The target is a bacterial ABM domain-containing protein. Its site spans a helical surface, the neighboring strands and a loop, mixing charged side chains with hydrophobic patches.

Target sequence: MIALVVTINIKPGFKDQFMASMMGDARGSNNDEPGCLRFDVLQDNEDENQIHLYEIYKDDAAVEAHRNAPHYVKWREECKDWFATENVRRLATPVYPPPEKWEKRAPVD

Starting nanobody: EVQLLESGGGLVQPGGSLRLSCAASGFTFRYYDMYWVRQAPGKGPEWVSTISAFEDLTWYADSVKGRFTISRDNSKNTLYLQMNSLRAEDTAVYYCAKALRYIGGPPELYRGQGTLVTVSS

The predicted pose of the binder on its target:
């Protein structure tokens, strides 16, 4: 089980376009990827152009499936020019809740 | 243990090209952003380029933008730097690097032993 904790700085002036594309990746990941257990998009309370992602995958194969998913590929192409800085990404192992308590989130519109 | 092994350096004329490679081991390469850093004789280290792990994003120092291209092959755990239109000021030891820590600023980097690039007539 793999956690990715990501901070993204969006180029000023491109927030609305970025967020529209980001919702496509989030919905696709949550709804269409069996191995994606969580894909949460969080708005930073101090910087309107900063968001945080909380992503949980079953294993390495699930992360690879996400990288090849059509909604991720679309997001990457649409957003490629709207990143202000390199993203900060932390690779982590979930400790709580324990692994046997994790269930995939139901589909969300 | 993390290992980064650079290769492809050498002597080249101004205007020439080289391709550097970096073989990575001891970590899950495809999850980490990767960096090229260089150090000219008698000078401090200079960041050259960054490639993101997932988004296919690249960044370059102004001194190399348009001439250098960073790339990676996750299936081979290998980082590359294509250097075109080389200049005398590009003479340096080039290091492949991996982020050690993100603490709200430029990451601390683990770097390999480096490969020497000499640009001279």
């Amino acid at each position: 089980m793999i956690a990715l904790v990501v901070t993204i700085n969006i180029k000023p002036g491109f927030k609305d376009q970025f967020m529209a594309s980001m919702m496509g990746d989030a919905r696709g990941s949550n709804n269409d990827e069996p191995g994606c257990l969580r894909f949460d998009v969080l708005q930073d309370n101090e910087d309107e152009n900063q968001i945080h992602l909380y992503e949980i995958y079953k294993d390495d194969a699930a992360v690879e499936a996400h990288r090849n998913a059509p909604h991720y590929v679309k997001w990457r192409e649409e957003c490629k020019d709207w990143f202000a800085t390199e993203n900060v990404r932390r690779l982590a192992t979930p400790v709580y809740p324990p692994p046997e308590k994790w269930e995939k989130r139901a589909p969300v519109d | 243990e993390v290992q980064l092994l650079e290769s492809g350096g050498g002597l080249v004329q101004p205007g020439g090209s080289l391709r550097l490679s970096c073989a990575a081991s001891g970590f899950t390469f495809r999850y980490y952003d990767m960096y090229w850093v260089r150090q000219a004789p008698g000078k401090g280290p200079e960041w050259v380029s960054t490639i993101s792990a997932f988004e296919d994003l690249t960044w370059y120092a102004d001194s190399v933008k348009g001439r250098f291209t960073i790339s990676r092959d996750n299936s081979k755990n290998t980082l590359y730097l294509q250097m075109n239109s080389l200049r005398a000021e590009d003479t340096a030891v080039y290091y492949c690097a991996k982020a050690l820590r993100y603490i709200g600023g430029p990451p601390e980097l683990y770097r390999g032993q480096g490969t020497l690039v000499t640009v001279s007539s």

All structures and binding outcomes here were predicted by computer, not measured. Numbering runs sequentially along each chain and follows no antibody scheme.

At the start, the binder's CDR2 lay across the site, CDR1 reached both helix and strand residues, and CDR3 contributed Tyr102. Each design was made from, and compared with, the best one up to that point, called the reference.

## Design 1: Glu55

Changing glutamate 55 to arginine in CDR2 was computed to be unfavorable. Glu55 had rested against the target's Trp75, hydrogen-bonded to Asn87 and formed a salt bridge with Arg89. The variant could not be placed reliably, plausibly because a positive charge now faced Arg89. The start remained the reference.

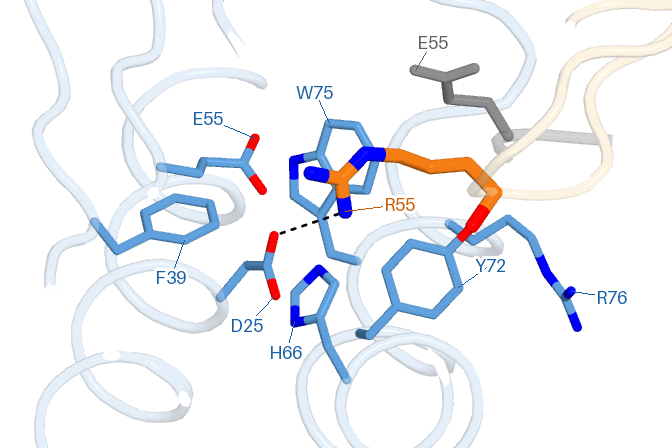
Glutamate 55 to arginine near the target's Tyr72, Trp75 and Arg76, with the old side chain gray, the new one orange and target residues blue. Only one of the repeated predictions is pictured each time, with dashes for its possible hydrogen bonds; some don't hold up in repeat predictions, and the text doesn't count them.

## Design 2: Tyr35 and Phe54

With tyrosine 35 to arginine in CDR1 and phenylalanine 54 to tyrosine in CDR2, predicted affinity fell. Tyr35 had only grazed the target's Glu86, whereas Phe54 sat among its Leu4, Val63, Arg67 and Arg89. An added hydroxyl might be hard to bury there, but no dependable pose emerged and the edits could not be separated. Neither was kept.

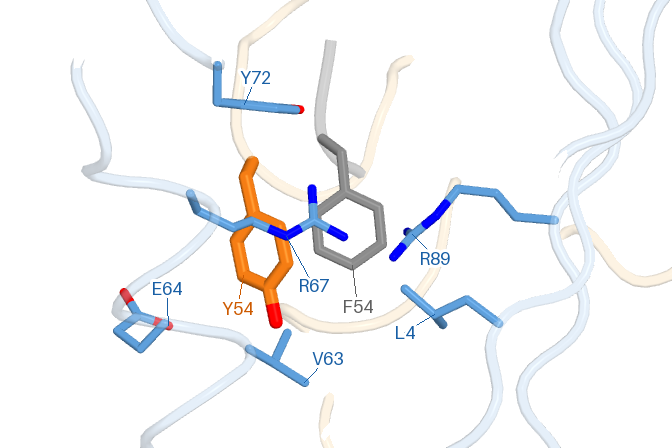
Phenylalanine 54 to tyrosine among the target's Leu4, Val63, Arg67 and Arg89.

## Design 3: Arg30 and Leu57

Arginine 30 to glutamate in CDR1, paired with leucine 57 to isoleucine in CDR2, was computed to be unfavorable. Arg30 had formed a salt bridge with the target's Glu64, and Leu57 had leaned on its Lys80 and Phe83. Charge repulsion or altered branching could have been responsible, though the new geometry was uncertain. Both edits were dropped.

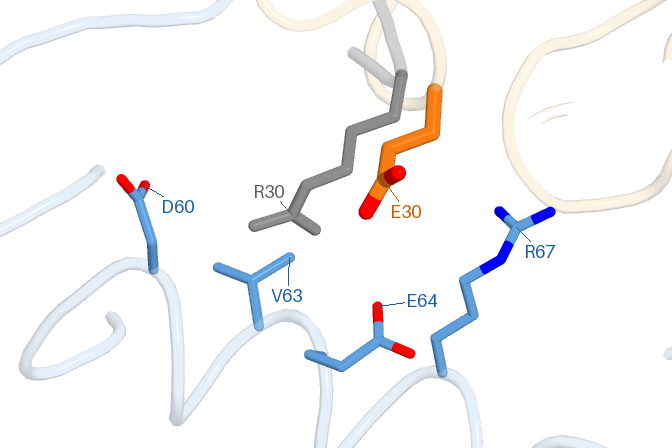
Arginine 30 to glutamate beside the target's Asp60, Glu64 and Arg67.

## Design 4: Arg30

Editing arginine 30 to serine raised predicted affinity. The salt bridge to the target's Glu64 disappeared, and a backbone hydrogen bond linked Ser30 with the target's Arg67. Exposed salt bridges often contribute little, and a small residue may have let CDR1 settle better against the helix. This design became the reference.

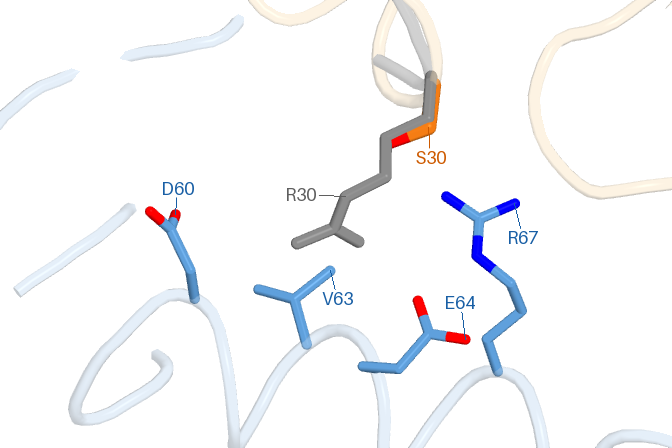
Arginine 30 to serine, with the target's Glu64 and Arg67.

## Design 5: Leu57

Leucine 57 to valine was computed to be unfavorable. Leucine had reached both Lys80 and Phe83 of the target, while valine touched only Phe83. The binder's Glu55 also gained contact with Phe83, apparently without making up the difference, and the reference kept leucine.

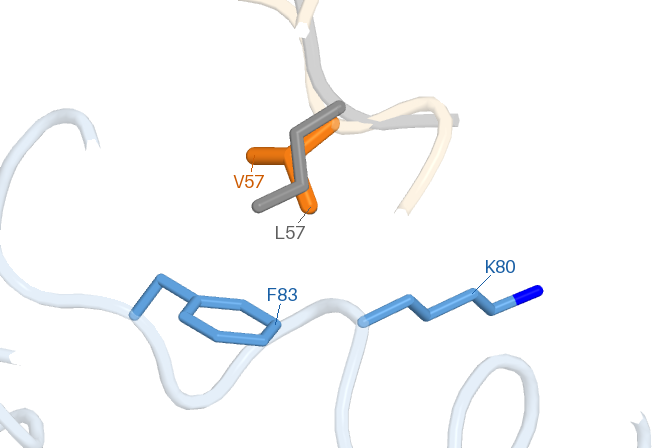
Leucine 57 to valine next to the target's Lys80 and Phe83.

## Design 6: Glu55 and Asp56

After glutamate 55 to tryptophan and aspartate 56 to tyrosine, predicted affinity fell sharply. These CDR2 acids had paired with the target's Arg89 and Arg76, respectively. Bulky neutral rings could form neither salt bridge and may also have crowded the site. No convincing complex resulted, and the reference stood.

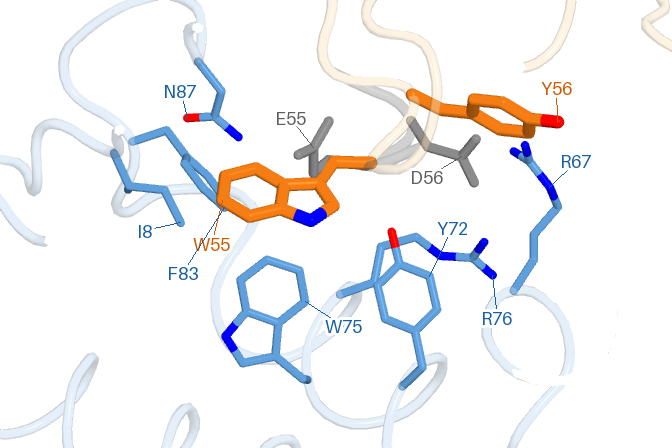
Glutamate 55 to tryptophan and aspartate 56 to tyrosine, overlaid on the reference pose near the target's Trp75, Arg76 and Asn87.

## Design 7: Glu55

Glutamate 55 to aspartate was computed to be strongly unfavorable and was not kept. The variant had no reliable pose despite retaining its charge. Aspartate is one methylene shorter, which suggests that glutamate's reach was needed to engage the target's Asn87 and Arg89 while lying against Trp75.

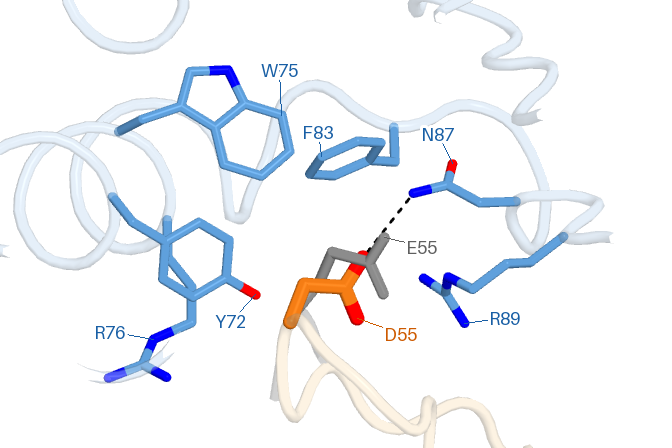
Glutamate 55 to aspartate, with the target's Trp75, Asn87 and Arg89.

## Design 8: Asp33 and Phe54

Combining aspartate 33 to leucine in CDR1 with phenylalanine 54 to asparagine brought a large fall in predicted affinity. Asp33 had formed a salt bridge with the target's Arg89, and Phe54 had packed against that arginine, Val63 and Arg67. Losing either the polar group or the ring could explain why the binder no longer docked convincingly. Both edits were discarded.

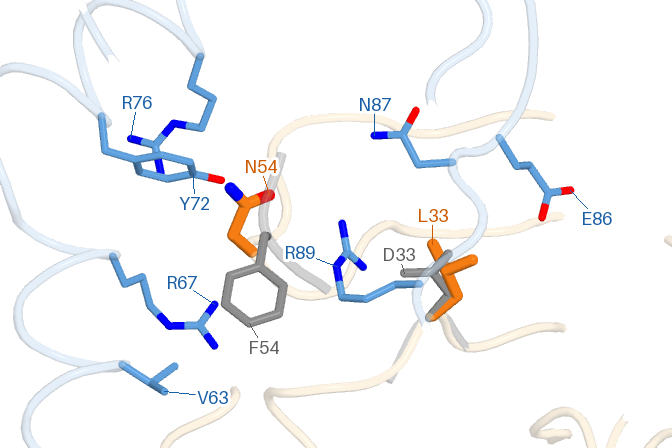
Aspartate 33 to leucine and phenylalanine 54 to asparagine, overlaid on the reference pose by the target's Val63, Arg67, Glu86 and Arg89.

## Design 9: Asp33 and Pro106

Aspartate 33 to asparagine, together with proline 106 to glycine in CDR3, was computed to be favorable. Asn33 gave up the salt bridge to the target's Arg89, instead lying against Glu86 and hydrogen-bonding to the Asn87 backbone. The binder's Glu55 gained packing with Asn87, while its Thr50 lost a hydrogen bond to Glu86.

In the starting design, Asp33 had sat close to the like-charged Glu86, so a neutral amide may have relieved repulsion. Position 106 made no persistent contact before or after, but glycine could have contributed by freeing the loop. Both edits entered the reference.

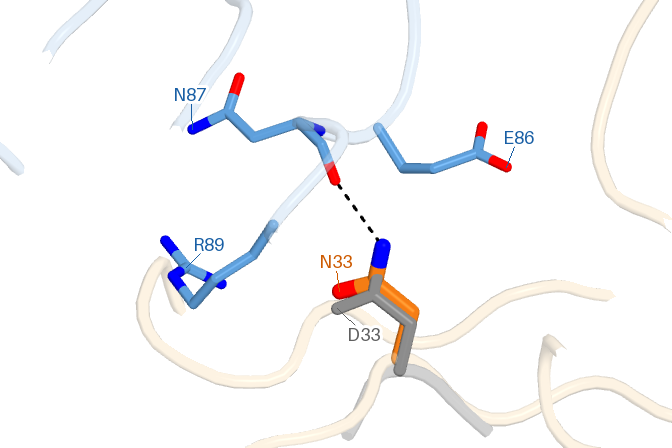
Aspartate 33 to asparagine beside the target's Glu86, Asn87 and Arg89.

## Design 10: Gly105

Glycine 105 to asparagine left predicted affinity essentially unchanged. Neither residue at this CDR3 position stayed in touch with the target, consistent with a neutral result. The reference retained glycine.

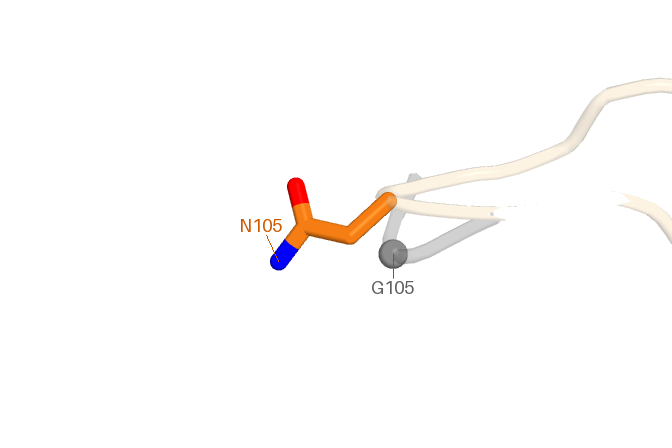
Glycine 105 to asparagine, with no target residue near enough to draw.

## Design 11: Trp59

When tryptophan 59 was changed to tyrosine in CDR2, predicted affinity fell. Both rings lay on the target's Thr85 and Glu86, but elsewhere the binder's Asp56 lost its packing against the target's Arg76. The smaller ring may have covered the loop less fully, and tryptophan stayed.

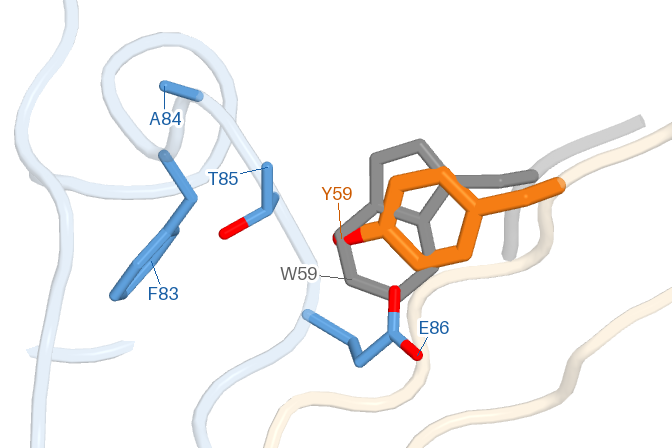
Tryptophan 59 to tyrosine along the target's loop from Phe83 to Glu86.

## Design 12: Ser30

Serine 30 to glutamine was computed to be unfavorable. The backbone hydrogen bond with the target's Arg67 was lost, and glutamine found no lasting contact in its place. As with arginine, a longer side chain seemed to suit this position less well, so serine was retained.

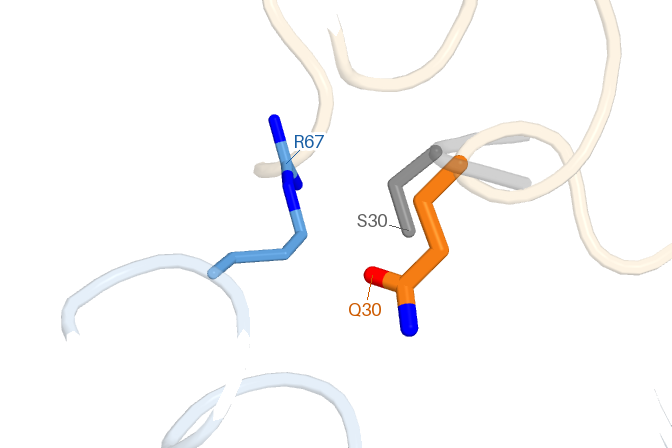
Serine 30 to glutamine near the target's Arg67.

## Design 13: Thr50

Changing threonine 50 to arginine in CDR2 lowered predicted affinity. Arginine preserved the packing against the target's Glu86 and added a salt bridge to it, so the contacts did not explain the result. Accommodating a long, charged side chain may have cost more than the pairing returned. The edit was dropped.

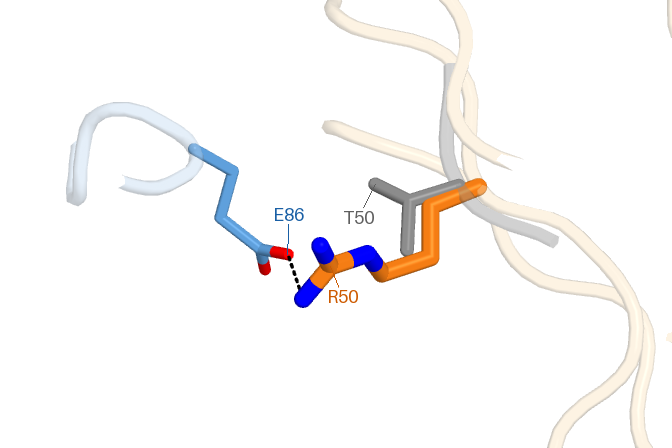
Threonine 50 to arginine beside the target's Glu86.

## Design 14: Phe54 and Tyr102

Phenylalanine 54 to glutamine with tyrosine 102 to phenylalanine was computed to be highly unfavorable. The first edit removed the ring from among the target's Val63, Arg67 and Arg89. The second took the hydroxyl from a side chain resting on the target's Val88 and Arg90. The pose was uncertain, either loss could have mattered, and neither edit was kept.

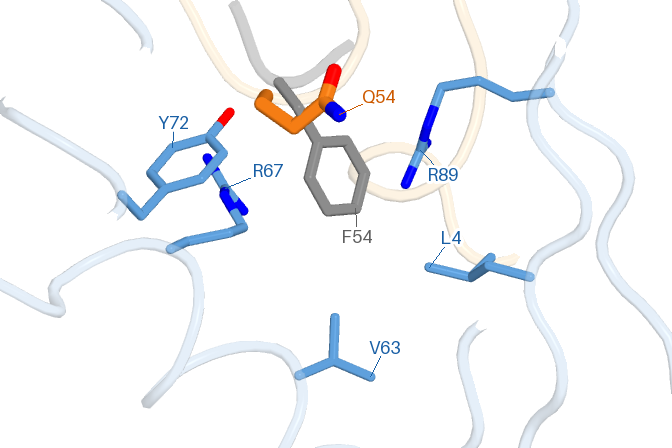
Phenylalanine 54 to glutamine among the target's Val63, Arg67, Tyr72 and Arg89.

## Design 15: Phe54 and Tyr102

With phenylalanine 54 to tyrosine and tyrosine 102 to leucine, predicted affinity fell steeply. Position 54 stayed aromatic but became more polar, while position 102 lost the ring that had covered the target's Val88 and Arg90. No trustworthy complex was available to show which mattered more, and the reference was unchanged.

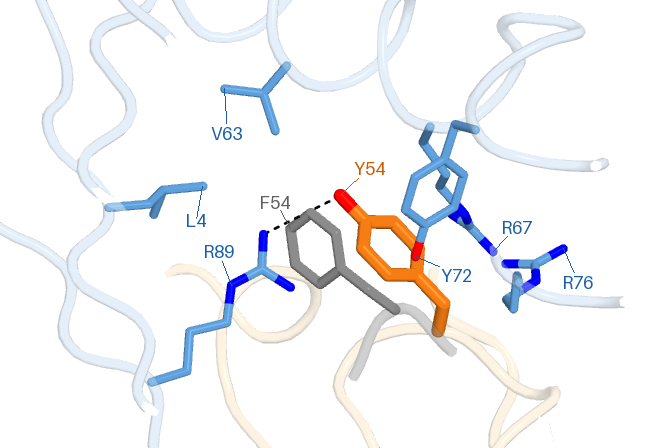
Phenylalanine 54 to tyrosine, with the target's Leu4, Val63, Arg67 and Arg89.

## Design 16: Leu57 and Gly106

On combining leucine 57 to valine with glycine 106 to lysine, predicted affinity rose. Here valine kept contact with both Lys80 and Phe83 of the target, and the binder's Trp59 spread onto Phe83 and Ala84. The binder's Glu55 and Asp56 lost their packing against the target's Asn87 and Arg76, respectively.

Valine alone had been unfavorable in design 5, so the difference presumably lay with Lys106 or with the background, which now included Asn33. Lys106 had no stable target contact, leaving its role unexplained. Both edits were carried into the reference.

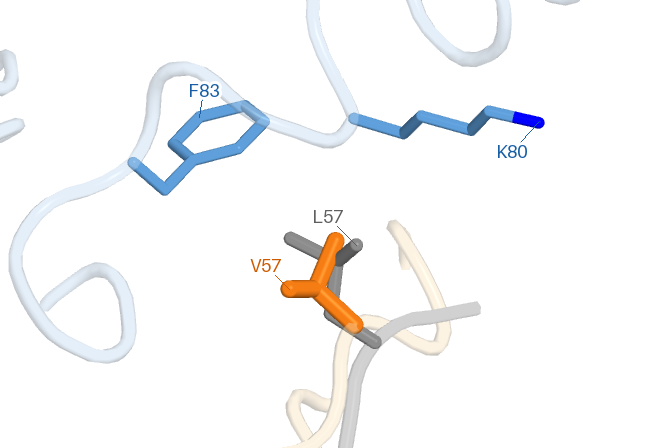
Leucine 57 to valine beside the target's Lys80 and Phe83.

## Design 17: Glu55

Glutamate 55 to arginine, in this background, was computed to be very unfavorable. Glu55 had lain against the target's Trp75 and Phe83 while bonding to Asn87 and Arg89. Arginine again gave no credible pose, in keeping with repulsion from Arg89, and glutamate was kept.

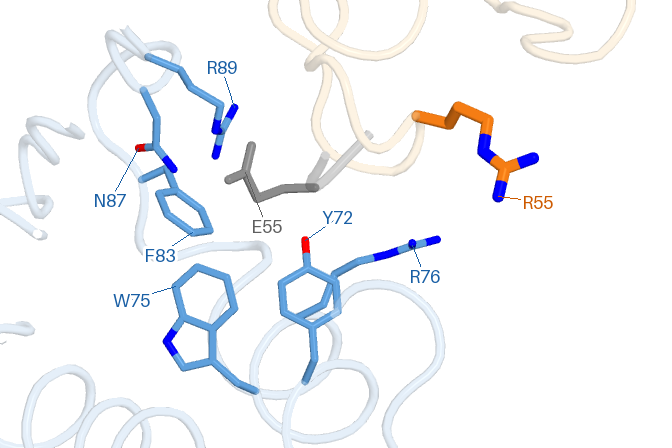
Glutamate 55 to arginine, overlaid on the reference pose near the target's Trp75, Phe83, Asn87 and Arg89.

## What the predictions favored

Design 16 was the best overall, differing from the start by Ser30, Asn33, Val57 and Lys106. Its predicted binding was far better than the start's, although the modelled interface was only moderately confident.

Final sequence: EVQLLESGGGLVQPGGSLRLSCAASGFTFSYYNMYWVRQAPGKGPEWVSTISAFEDVTWYADSVKGRFTISRDNSKNTLYLQMNSLRAEDTAVYYCAKALRYIGGKPELYRGQGTLVTVSS

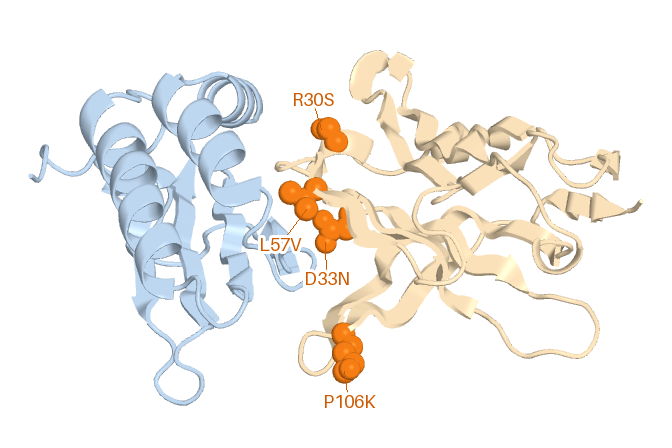
The whole final complex, with the target pale blue, the binder pale orange and side chains that differ from the start as orange spheres.

The predictions favored an interface built around CDR2. The clearest preference was for glutamate at binder position 55, with the charge and length to reach the target's Asn87 and Arg89. Phenylalanine suited position 54, against the target's Leu4, Val63, Arg67 and Arg89, though it was never edited alone. Tryptophan was preferred to tyrosine at 59, over the target's loop. An aliphatic residue at 57 covered the target's Lys80 and Phe83, with valine coming out ahead only alongside another edit.

Around this core, the favored binder had a small residue at 30 beside the target's Arg67 and, on the evidence of a paired edit, a neutral amide at 33 beside its Glu86. The binder's Tyr31, Tyr32 and Tyr102 supplied packing along the target's strand from Val88 to Leu91. The predictions argued against shortening the acid at 55 or reversing its charge, against long side chains at 30 and, more tentatively, against polar replacements at 54. They also gave no reason to pursue salt bridges for their own sake: arginines at 30 and 50 each formed one, yet serine and threonine, respectively, were predicted to bind better.